# Side-chain preferences at a minibinder interface with GreA

Target, transcription elongation factor GreA from Terrabacteria group bacterium ANGP1 (possibly one domain of it): MTQQGRDQLEAELRHLRSTKRREVALRIKRAAELGDRSENSEYEDAKNEQAFVEGRIQELDLLLRNVQVIDEPGRGRSEVVTIGHTVHLIDTTTKEPMVYTIVGPVEASPSEGRISHLSPVGAALLGRAVGDTIRVAVPAGTLELRVSRIT

Starting design, a 70-residue helical minibinder: SDEEKLRRMQRLVRRFVFPALEEIIRAGASPEVLREAERLLRNINLAAPDELEEAFRPMMRFIARWRRSR

Predicted starting complex, target first:
């Protein structure tokens, strides 16, 4: 992960933890005080937003922990692909090597080797280890790629 | 849905991009033209579902320019 990308994720996490989380909790409390939860759409909307906020906090925690482990001297490198990694691949059909860095959607620029974790290839690579082979449907067909190195 | 966007793009590539690329290859286009075609196709394959149309347009412009210039 780039330093700029890490800084953005850390800022989002701080905001979610201290500000948004508290705001969502207060909205839920107010909605619950208004009456029967079974038909209170404001209460259901607030609960859905809280679940989204808590899920995003957990996701950001995992991302930031993984980046810290990778960046710290004297610790082993991550053994699985995560956002921020540069992944070296071999197309097993053509034997063509490829190198892509997995990034968020805003940072994506496929022509510069940065692919979104939301793209078919980026999504299929998350959680894979060196030596894994993936098969992924893309607009021009199906790619079969082997992970040769994660950095 | 994301899968519908991917399937739609697969159909567009099959109907409009592959025939044009076959045309370009059969015409004996320069290595520079072939590399640009490969780059544009790679960009389509690597785009997130919400960005597929944005990646597709440069390919179609490239095909149109090539057809005008031959």
């Amino acid at each position: 992960m780039t330093q700029q990308g890490r800084d953005q994720l850390e800022a989002e996490l701080r905001h979610l933890r201290s500000t948004k989380r508290r705001e969502v909790a207060l909205r839920i409390k107010r909605a619950a005080e208004l009456g029967d939860r079974s038909e209170n759409s404001e209460y259901e909307d607030a609960k859905n937003e809280q679940a989204f906020v808590e899920g995003r906090i957990q996701e950001l925690d995992l991302l930031l922990r993984n980046v810290q482990v990778i960046d710290e001297p004297g610790r082993g490198r991550s053994e699985v692909v995560t956002i921020g990694h540069t992944v070296h691949l071999i197309d097993t059909t053509t034997k063509e090597p490829m190198v892509y860095t997995i990034v968020g959607p805003v940072e994506a620029s496929p022509s510069e080797g940065r692919i979104s974790h939301l793209s078919p290839v980026g999504a299929a690579l998350l959680g894979r280890a060196v030596g894994d082979t993936i098969r992924v449907a893309v607009p021009a067909g199906t790619l079969e790629l082997r992970v040769s190195r994660i950095t | 849905s994301d899968e519908e966007k991917l399937r739609r793009m697969q159909r567009l590539v099959r109907r409009f991009v592959f025939p044009a690329l076959e045309e370009i290859i059969r015409a004996g286009a320069s290595p520079e033209v072939l590399r640009e075609a490969e780059r544009l196709l790679r960009n389509i394959n690597l785009a997130a579902p919400d960005e597929l149309e944005e990646a597709f347009r440069p390919m179609m412009r490239f095909i149109a320019r090539w057809r005008r210039s031959r």

On the target, the site comprises a loop bearing Val138, Pro139 and Ala140, a largely nonpolar patch around Tyr100, Pro110, Ile115 and Val121, and the nearby Glu96. The binder's first helix meets the loop, and its second spans loop and patch.

Nothing here is measured in a laboratory: all structures are modelled, and every effect is judged from the predicted interface. Each candidate is compared with the baseline, the best design up to that point.

## The second helix and its neighbors

The first candidate swaps isoleucine 44 to tryptophan and alanine 47 to tyrosine. Ile44 rests on the target's Pro139, while Ala47 grazes its Ser119 and Pro120. The calculation strongly disfavors the pair. No reliable pose emerges, perhaps because two large rings cannot fit here.

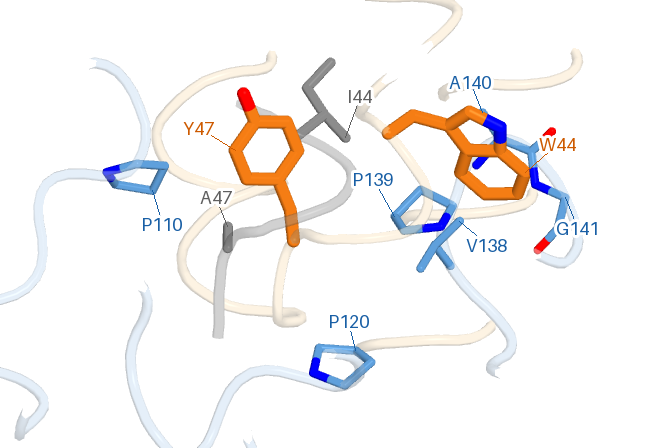
Tyr47 and Trp44, laid onto the earlier pose near the target's Pro120 and Pro139, with old side chains gray, new ones orange and target residues blue. Here and below, any dashes link polar atoms that lie close in one sampled model; a bond that most other predictions lack is treated as absent in the text.

Arginine 42 to tryptophan comes with alanine 48 to tryptophan. Arg42 only brushes the target's Glu96 and Tyr100, and Ala48 lies against its Leu118. This candidate ranks far worse. The binder moves, with Trp42 on the target's Leu143 and Trp48 on Pro105, Leu118 and Ser119; the added bulk may force a poorer fit.

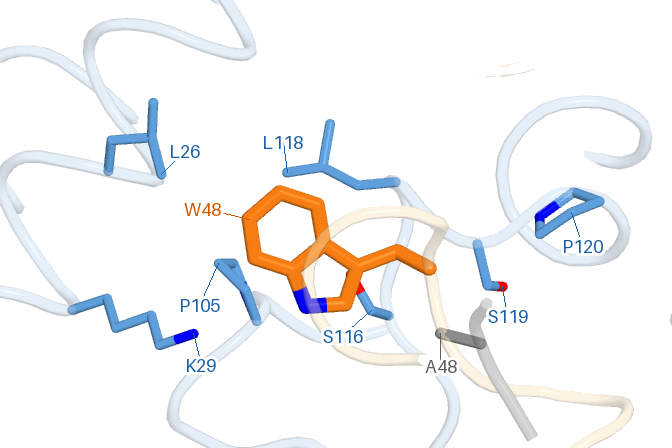
Alanine 48 to tryptophan, beside the target's Pro105, Leu118 and Ser119.

Leucine 46 to methionine alters the residue sitting among the target's Tyr100, Pro110, Ile115 and Val121. The swap is predicted to improve binding and enters the baseline. Met46 trades Pro110 for the target's Met98, and its longer, unbranched side chain plausibly follows the patch more closely. Elsewhere, binder Val13 gains the target's Ala140 and Ala48 gains Ser119, while Leu6 loses Ala137.

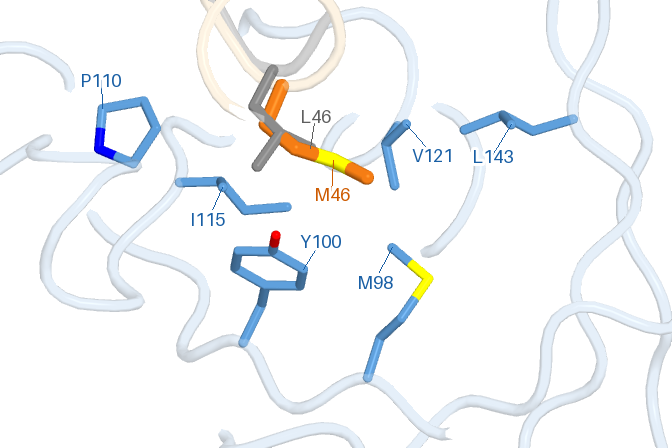
Leucine 46 to methionine, among the target's Met98, Tyr100, Ile115 and Val121.

## Contacts with the Pro139 loop

Methionine 9 to leucine is paired with asparagine 45 to aspartate. Met9 touches the target's Pro139; Asn45 packs against its Val138 and hydrogen-bonds to the Ala140 backbone. The modelled interaction gets much weaker. Both new residues keep those contacts, but the pose shifts. Placing a charge against a nonpolar loop may be costly, although neither swap is isolated.

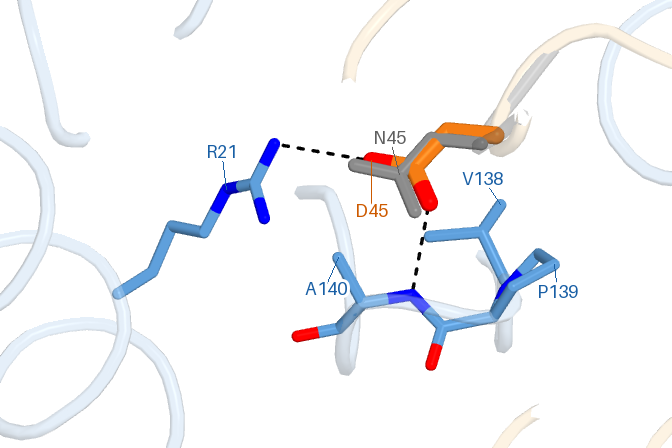
Asparagine 45 to aspartate near the target's Val138, Pro139 and Ala140, with the old binder laid onto the new pose.

Isoleucine 44 to valine shortens a side chain resting on the target's Pro139. The ranking hardly moves, so Ile44 stays. Valine still reaches the proline, suggesting that the extra carbon contributes little.

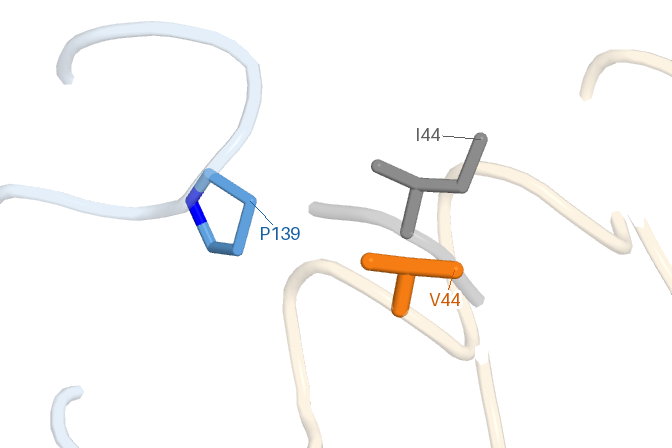
Isoleucine 44 to valine, against the target's Pro139.

Asparagine 45 to glutamine and alanine 48 to leucine lengthen the residues meeting, respectively, the target's Val138 and Ala140, and its Leu118 and Ser119. The candidate is predicted to bind far worse. It finds no dependable pose; either larger side chain might hold the surfaces apart.

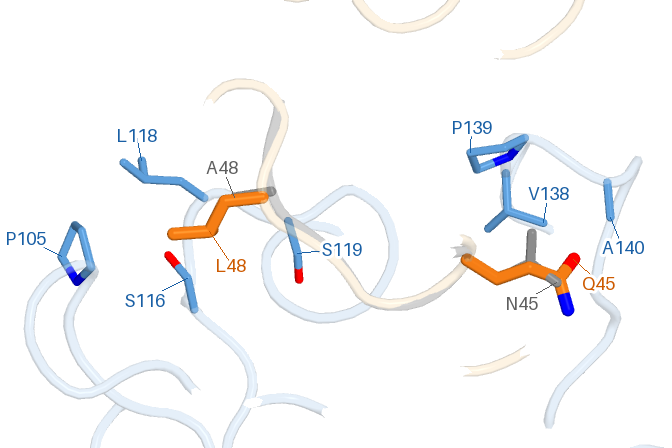
Gln45 and Leu48, laid onto the earlier pose near the target's Ala140 and Leu118.

## The Glu96 edge and the adjoining loop

The next swaps are glutamate 38 to proline and arginine 42 to leucine. Glu38 has no lasting target contact, whereas Arg42 in this baseline forms a salt bridge with the target's Glu96. Together they rank much worse. Leu42 settles on the target's Tyr100 and Pro110, and Pro38 has no steady partner. The lost bridge and a proline's disruption of the helix are both plausible causes.

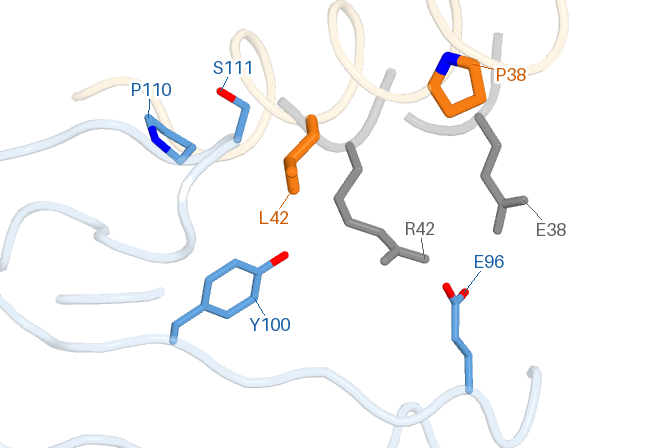
Arginine 42 to leucine and glutamate 38 to proline, near the target's Glu96, Tyr100 and Pro110.

Methionine 9 to tryptophan and valine 13 to alanine change the first helix where it meets the target's Pro139 and Ala140, respectively. They are predicted to impair binding severely. Both new residues merely skim Pro139, so packing against the loop probably loosens, even though binder Leu52 now reaches that proline.

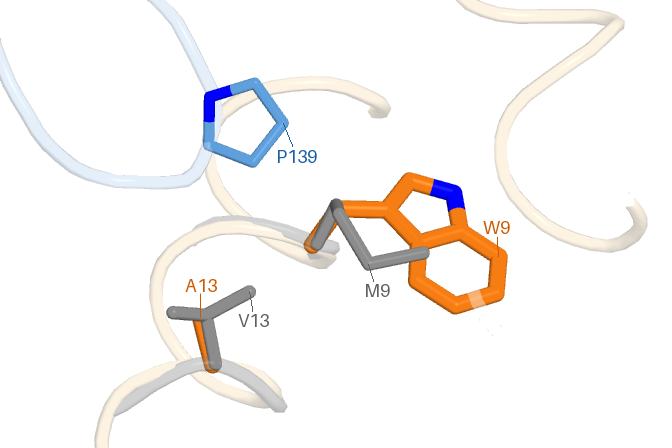
Valine 13 to alanine and methionine 9 to tryptophan at the target's Pro139, with the old binder laid onto the new pose.

Asparagine 45 to valine accompanies alanine 47 to glycine. Asn45 bonds to the target's Ala140 backbone, and Ala47 lightly touches its Pro110, Ser119 and Pro120. The pair is heavily disfavored by the calculation and yields no trustworthy pose. Valine's side chain cannot hydrogen-bond, and glycine adds flexibility; either could matter.

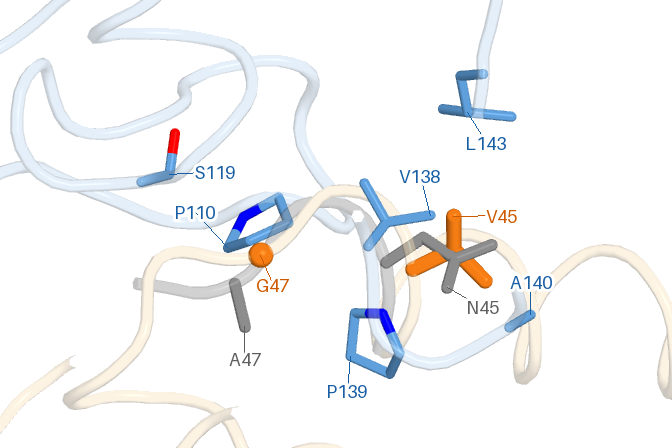
Val45 and Gly47, laid onto the earlier pose near the target's Ala140, Pro110 and Ser119.

Arginine 42 to tryptophan, now alone, replaces the partner of the target's Glu96. Predicted binding is far worse. Trp42 lies on the target's Met98 and Leu143, the pose shifts, and binder Val13 leaves Ala140. Nonpolar contact apparently cannot substitute for the salt bridge.

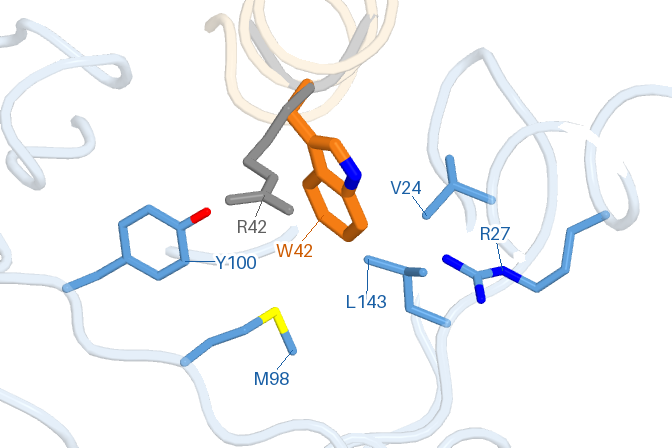
Arginine 42 to tryptophan near the target's Met98 and Leu143, with the old binder laid onto the new pose.

Methionine 9 to alanine trims a contact with the target's Pro139, while glutamate 38 to lysine reverses the charge of a residue without a steady partner. The modelled interaction gets stronger, and both swaps are carried forward. Ala9 still touches Pro139, and Lys38 forms a salt bridge with the target's Glu96. Charge complementarity is a reasonable explanation, but the smaller residue at 9 may also contribute.

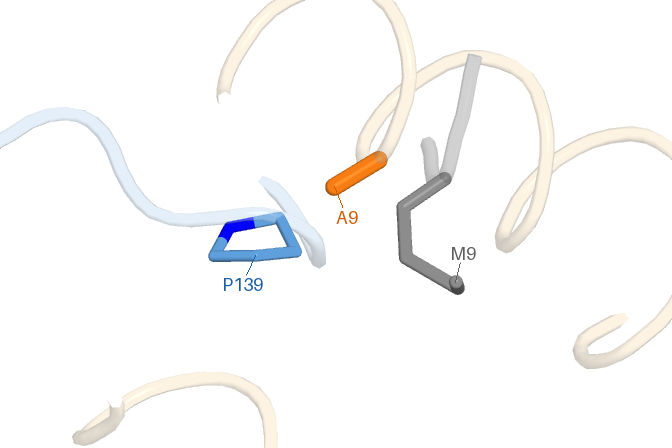
Methionine 9 to alanine, beside the target's Pro139.

## Around Ala140

Asparagine 45 to glutamate changes only the residue that touches the target's Val138 and bonds to its Ala140 backbone. It ranks worse. Glu45 contacts the target's Val138, Ala140 and Leu143 but loses the hydrogen bond, suggesting that a short, neutral amide suits this spot better.

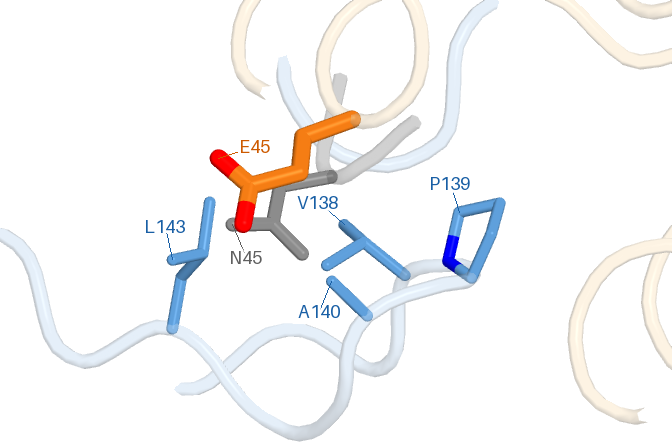
Asparagine 45 to glutamate, among the target's Val138, Ala140 and Leu143.

Phenylalanine 18 to valine and asparagine 45 to tyrosine alter two neighbors of the target's Ala140. A large drop in predicted binding follows. Val18 loses steady contact, and Tyr45 lies against the target's Val138, Ala140 and Leu143 without the hydrogen bond. Binder Leu6 also leaves Val138, so the ring may be crowding the loop.

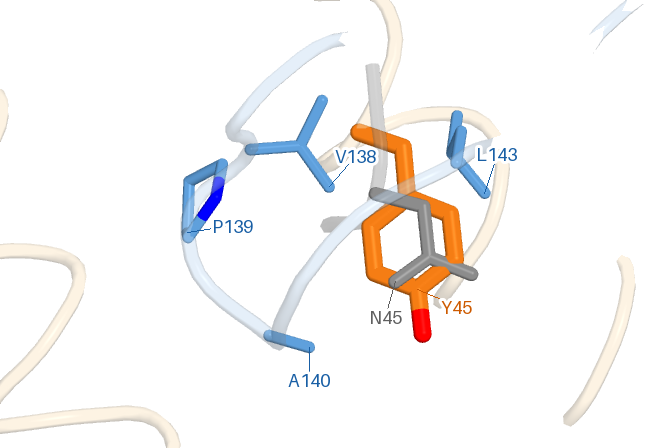
Asparagine 45 to tyrosine, beside the target's Val138, Ala140 and Leu143.

Asparagine 45 to phenylalanine, at the same Val138 and Ala140 contact, is combined with leucine 52 to alanine, where Leu52 grazes the target's Pro139. This candidate ranks far below the baseline. No convincing pose is found, which fits a need for asparagine at 45, though shrinking 52 could share the blame.

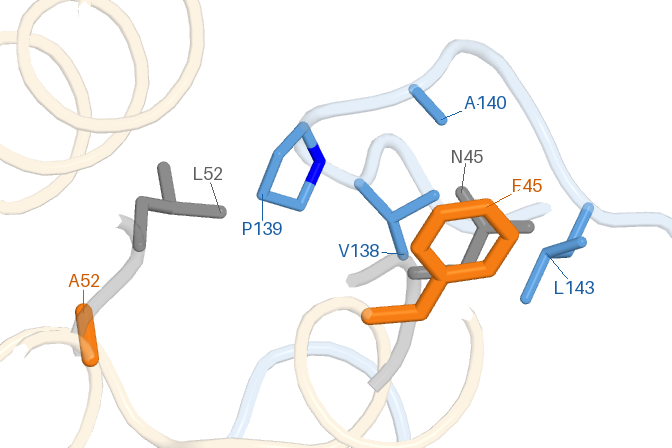
Asparagine 45 to phenylalanine and leucine 52 to alanine, near the target's Val138, Pro139 and Ala140.

## The third helix and the rim of the site

Glutamate 51 to aspartate comes with leucine 52 to tyrosine. Glu51 skims the target's Pro105, Ala108, Pro110 and Ser116, and Leu52 just reaches its Pro139. The calculation favors the pair, which joins the baseline. Asp51 has no steady contact, while Tyr52 packs against Pro139. Aromatic rings often pair well with proline, but withdrawing the acid at 51 may help too.

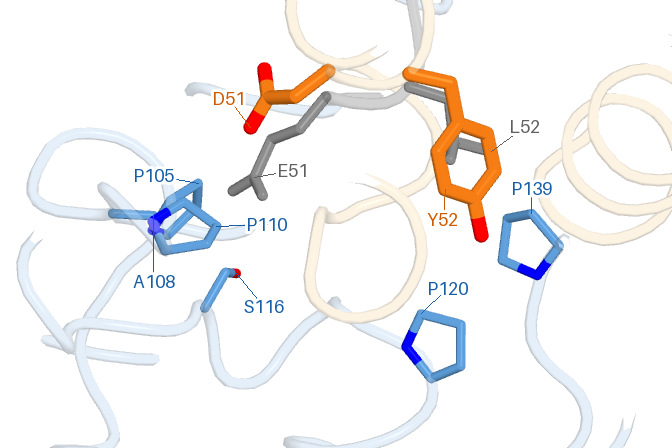
Glutamate 51 to aspartate and leucine 52 to tyrosine, with the target's Pro110, Ser116 and Pro139.

Phenylalanine 18 to leucine removes a ring lying on the target's Ala140. Predicted binding is essentially unchanged, and Phe18 is retained. Leu18 makes no lasting contact, so this one seems dispensable.

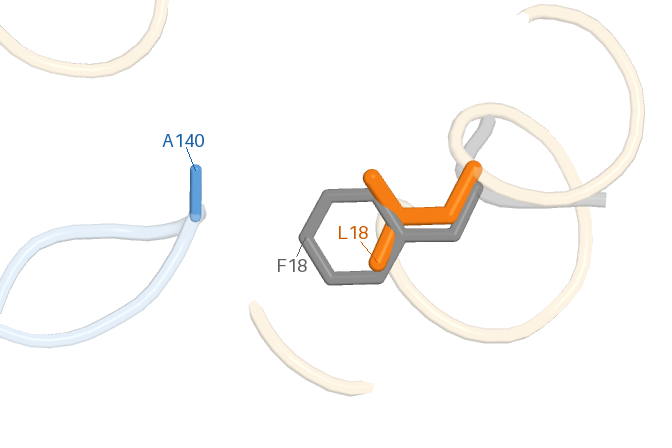
Phenylalanine 18 to leucine, near the target's Ala140.

Isoleucine 44 to valine returns on the current baseline, where Ile44 still meets the target's Pro139. The two designs rank about equally, and the baseline stands. Val44 keeps the contact, so either branched side chain appears adequate.

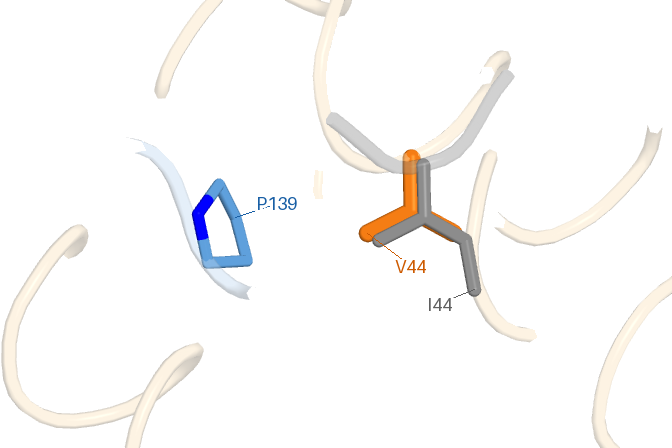
Isoleucine 44 to valine, next to the target's Pro139.

Glutamine 10 to aspartate is joined by aspartate 50 to glutamine. Gln10 hydrogen-bonds to the target's Val138 backbone and touches its Pro139; Asp50 has no steady partner. The calculation is about neutral, and neither swap is kept. Asp10 retains only the Pro139 contact, and Gln50 brushes the target's Pro105. The lost bond may be minor, or the swaps may offset each other.

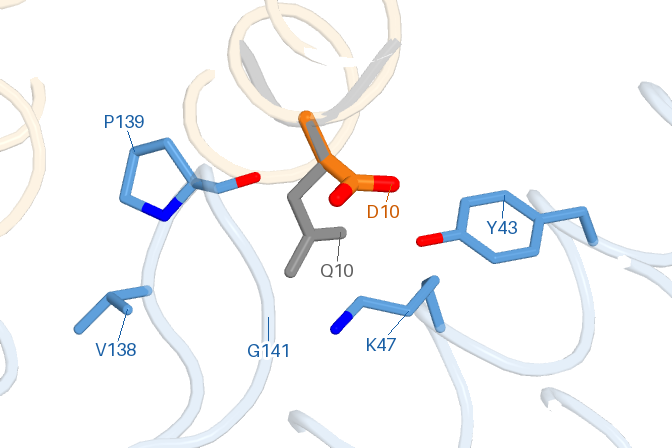
Glutamine 10 to aspartate near the target's Val138 and Pro139, with the old binder laid onto the new pose.

## The resulting interface

The best design carries Ala9, Lys38, Met46, Asp51 and Tyr52: SDEEKLRRAQRLVRRFVFPALEEIIRAGASPEVLREAKRLLRNINMAAPDDYEEAFRPMMRFIARWRRSR

It ranks far better than the start, with a confidently predicted interface. In this model the target's Glu96 pairs with binder Arg42, and the Lys38 bridge seen earlier is not among the contacts.

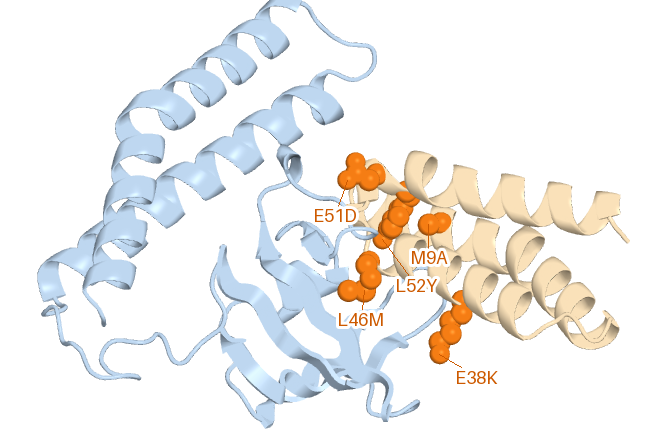
The whole final complex, with the target pale blue, the binder pale orange and side chains that differ from the start as orange spheres.

The predictions favor a binder that surrounds the target's Pro139 with nonpolar surface from Leu6, Ala9, Val13, isoleucine or valine at 44, and Tyr52. They favor asparagine at 45, bonded to the target's Ala140 backbone; every candidate replacing it ranks worse, though only glutamate is tested alone. Methionine at 46 suits the target's Tyr100 patch, and positive charge, from Arg42 and possibly Lys38, suits its Glu96. Binder positions 10 and 18 appear more forgiving.

The calculations argue against nonpolar replacements for Arg42 and, on the evidence of paired swaps only, against bulky residues at 44, 47 and 48, tryptophan at 9, proline at 38 and glycine at 47.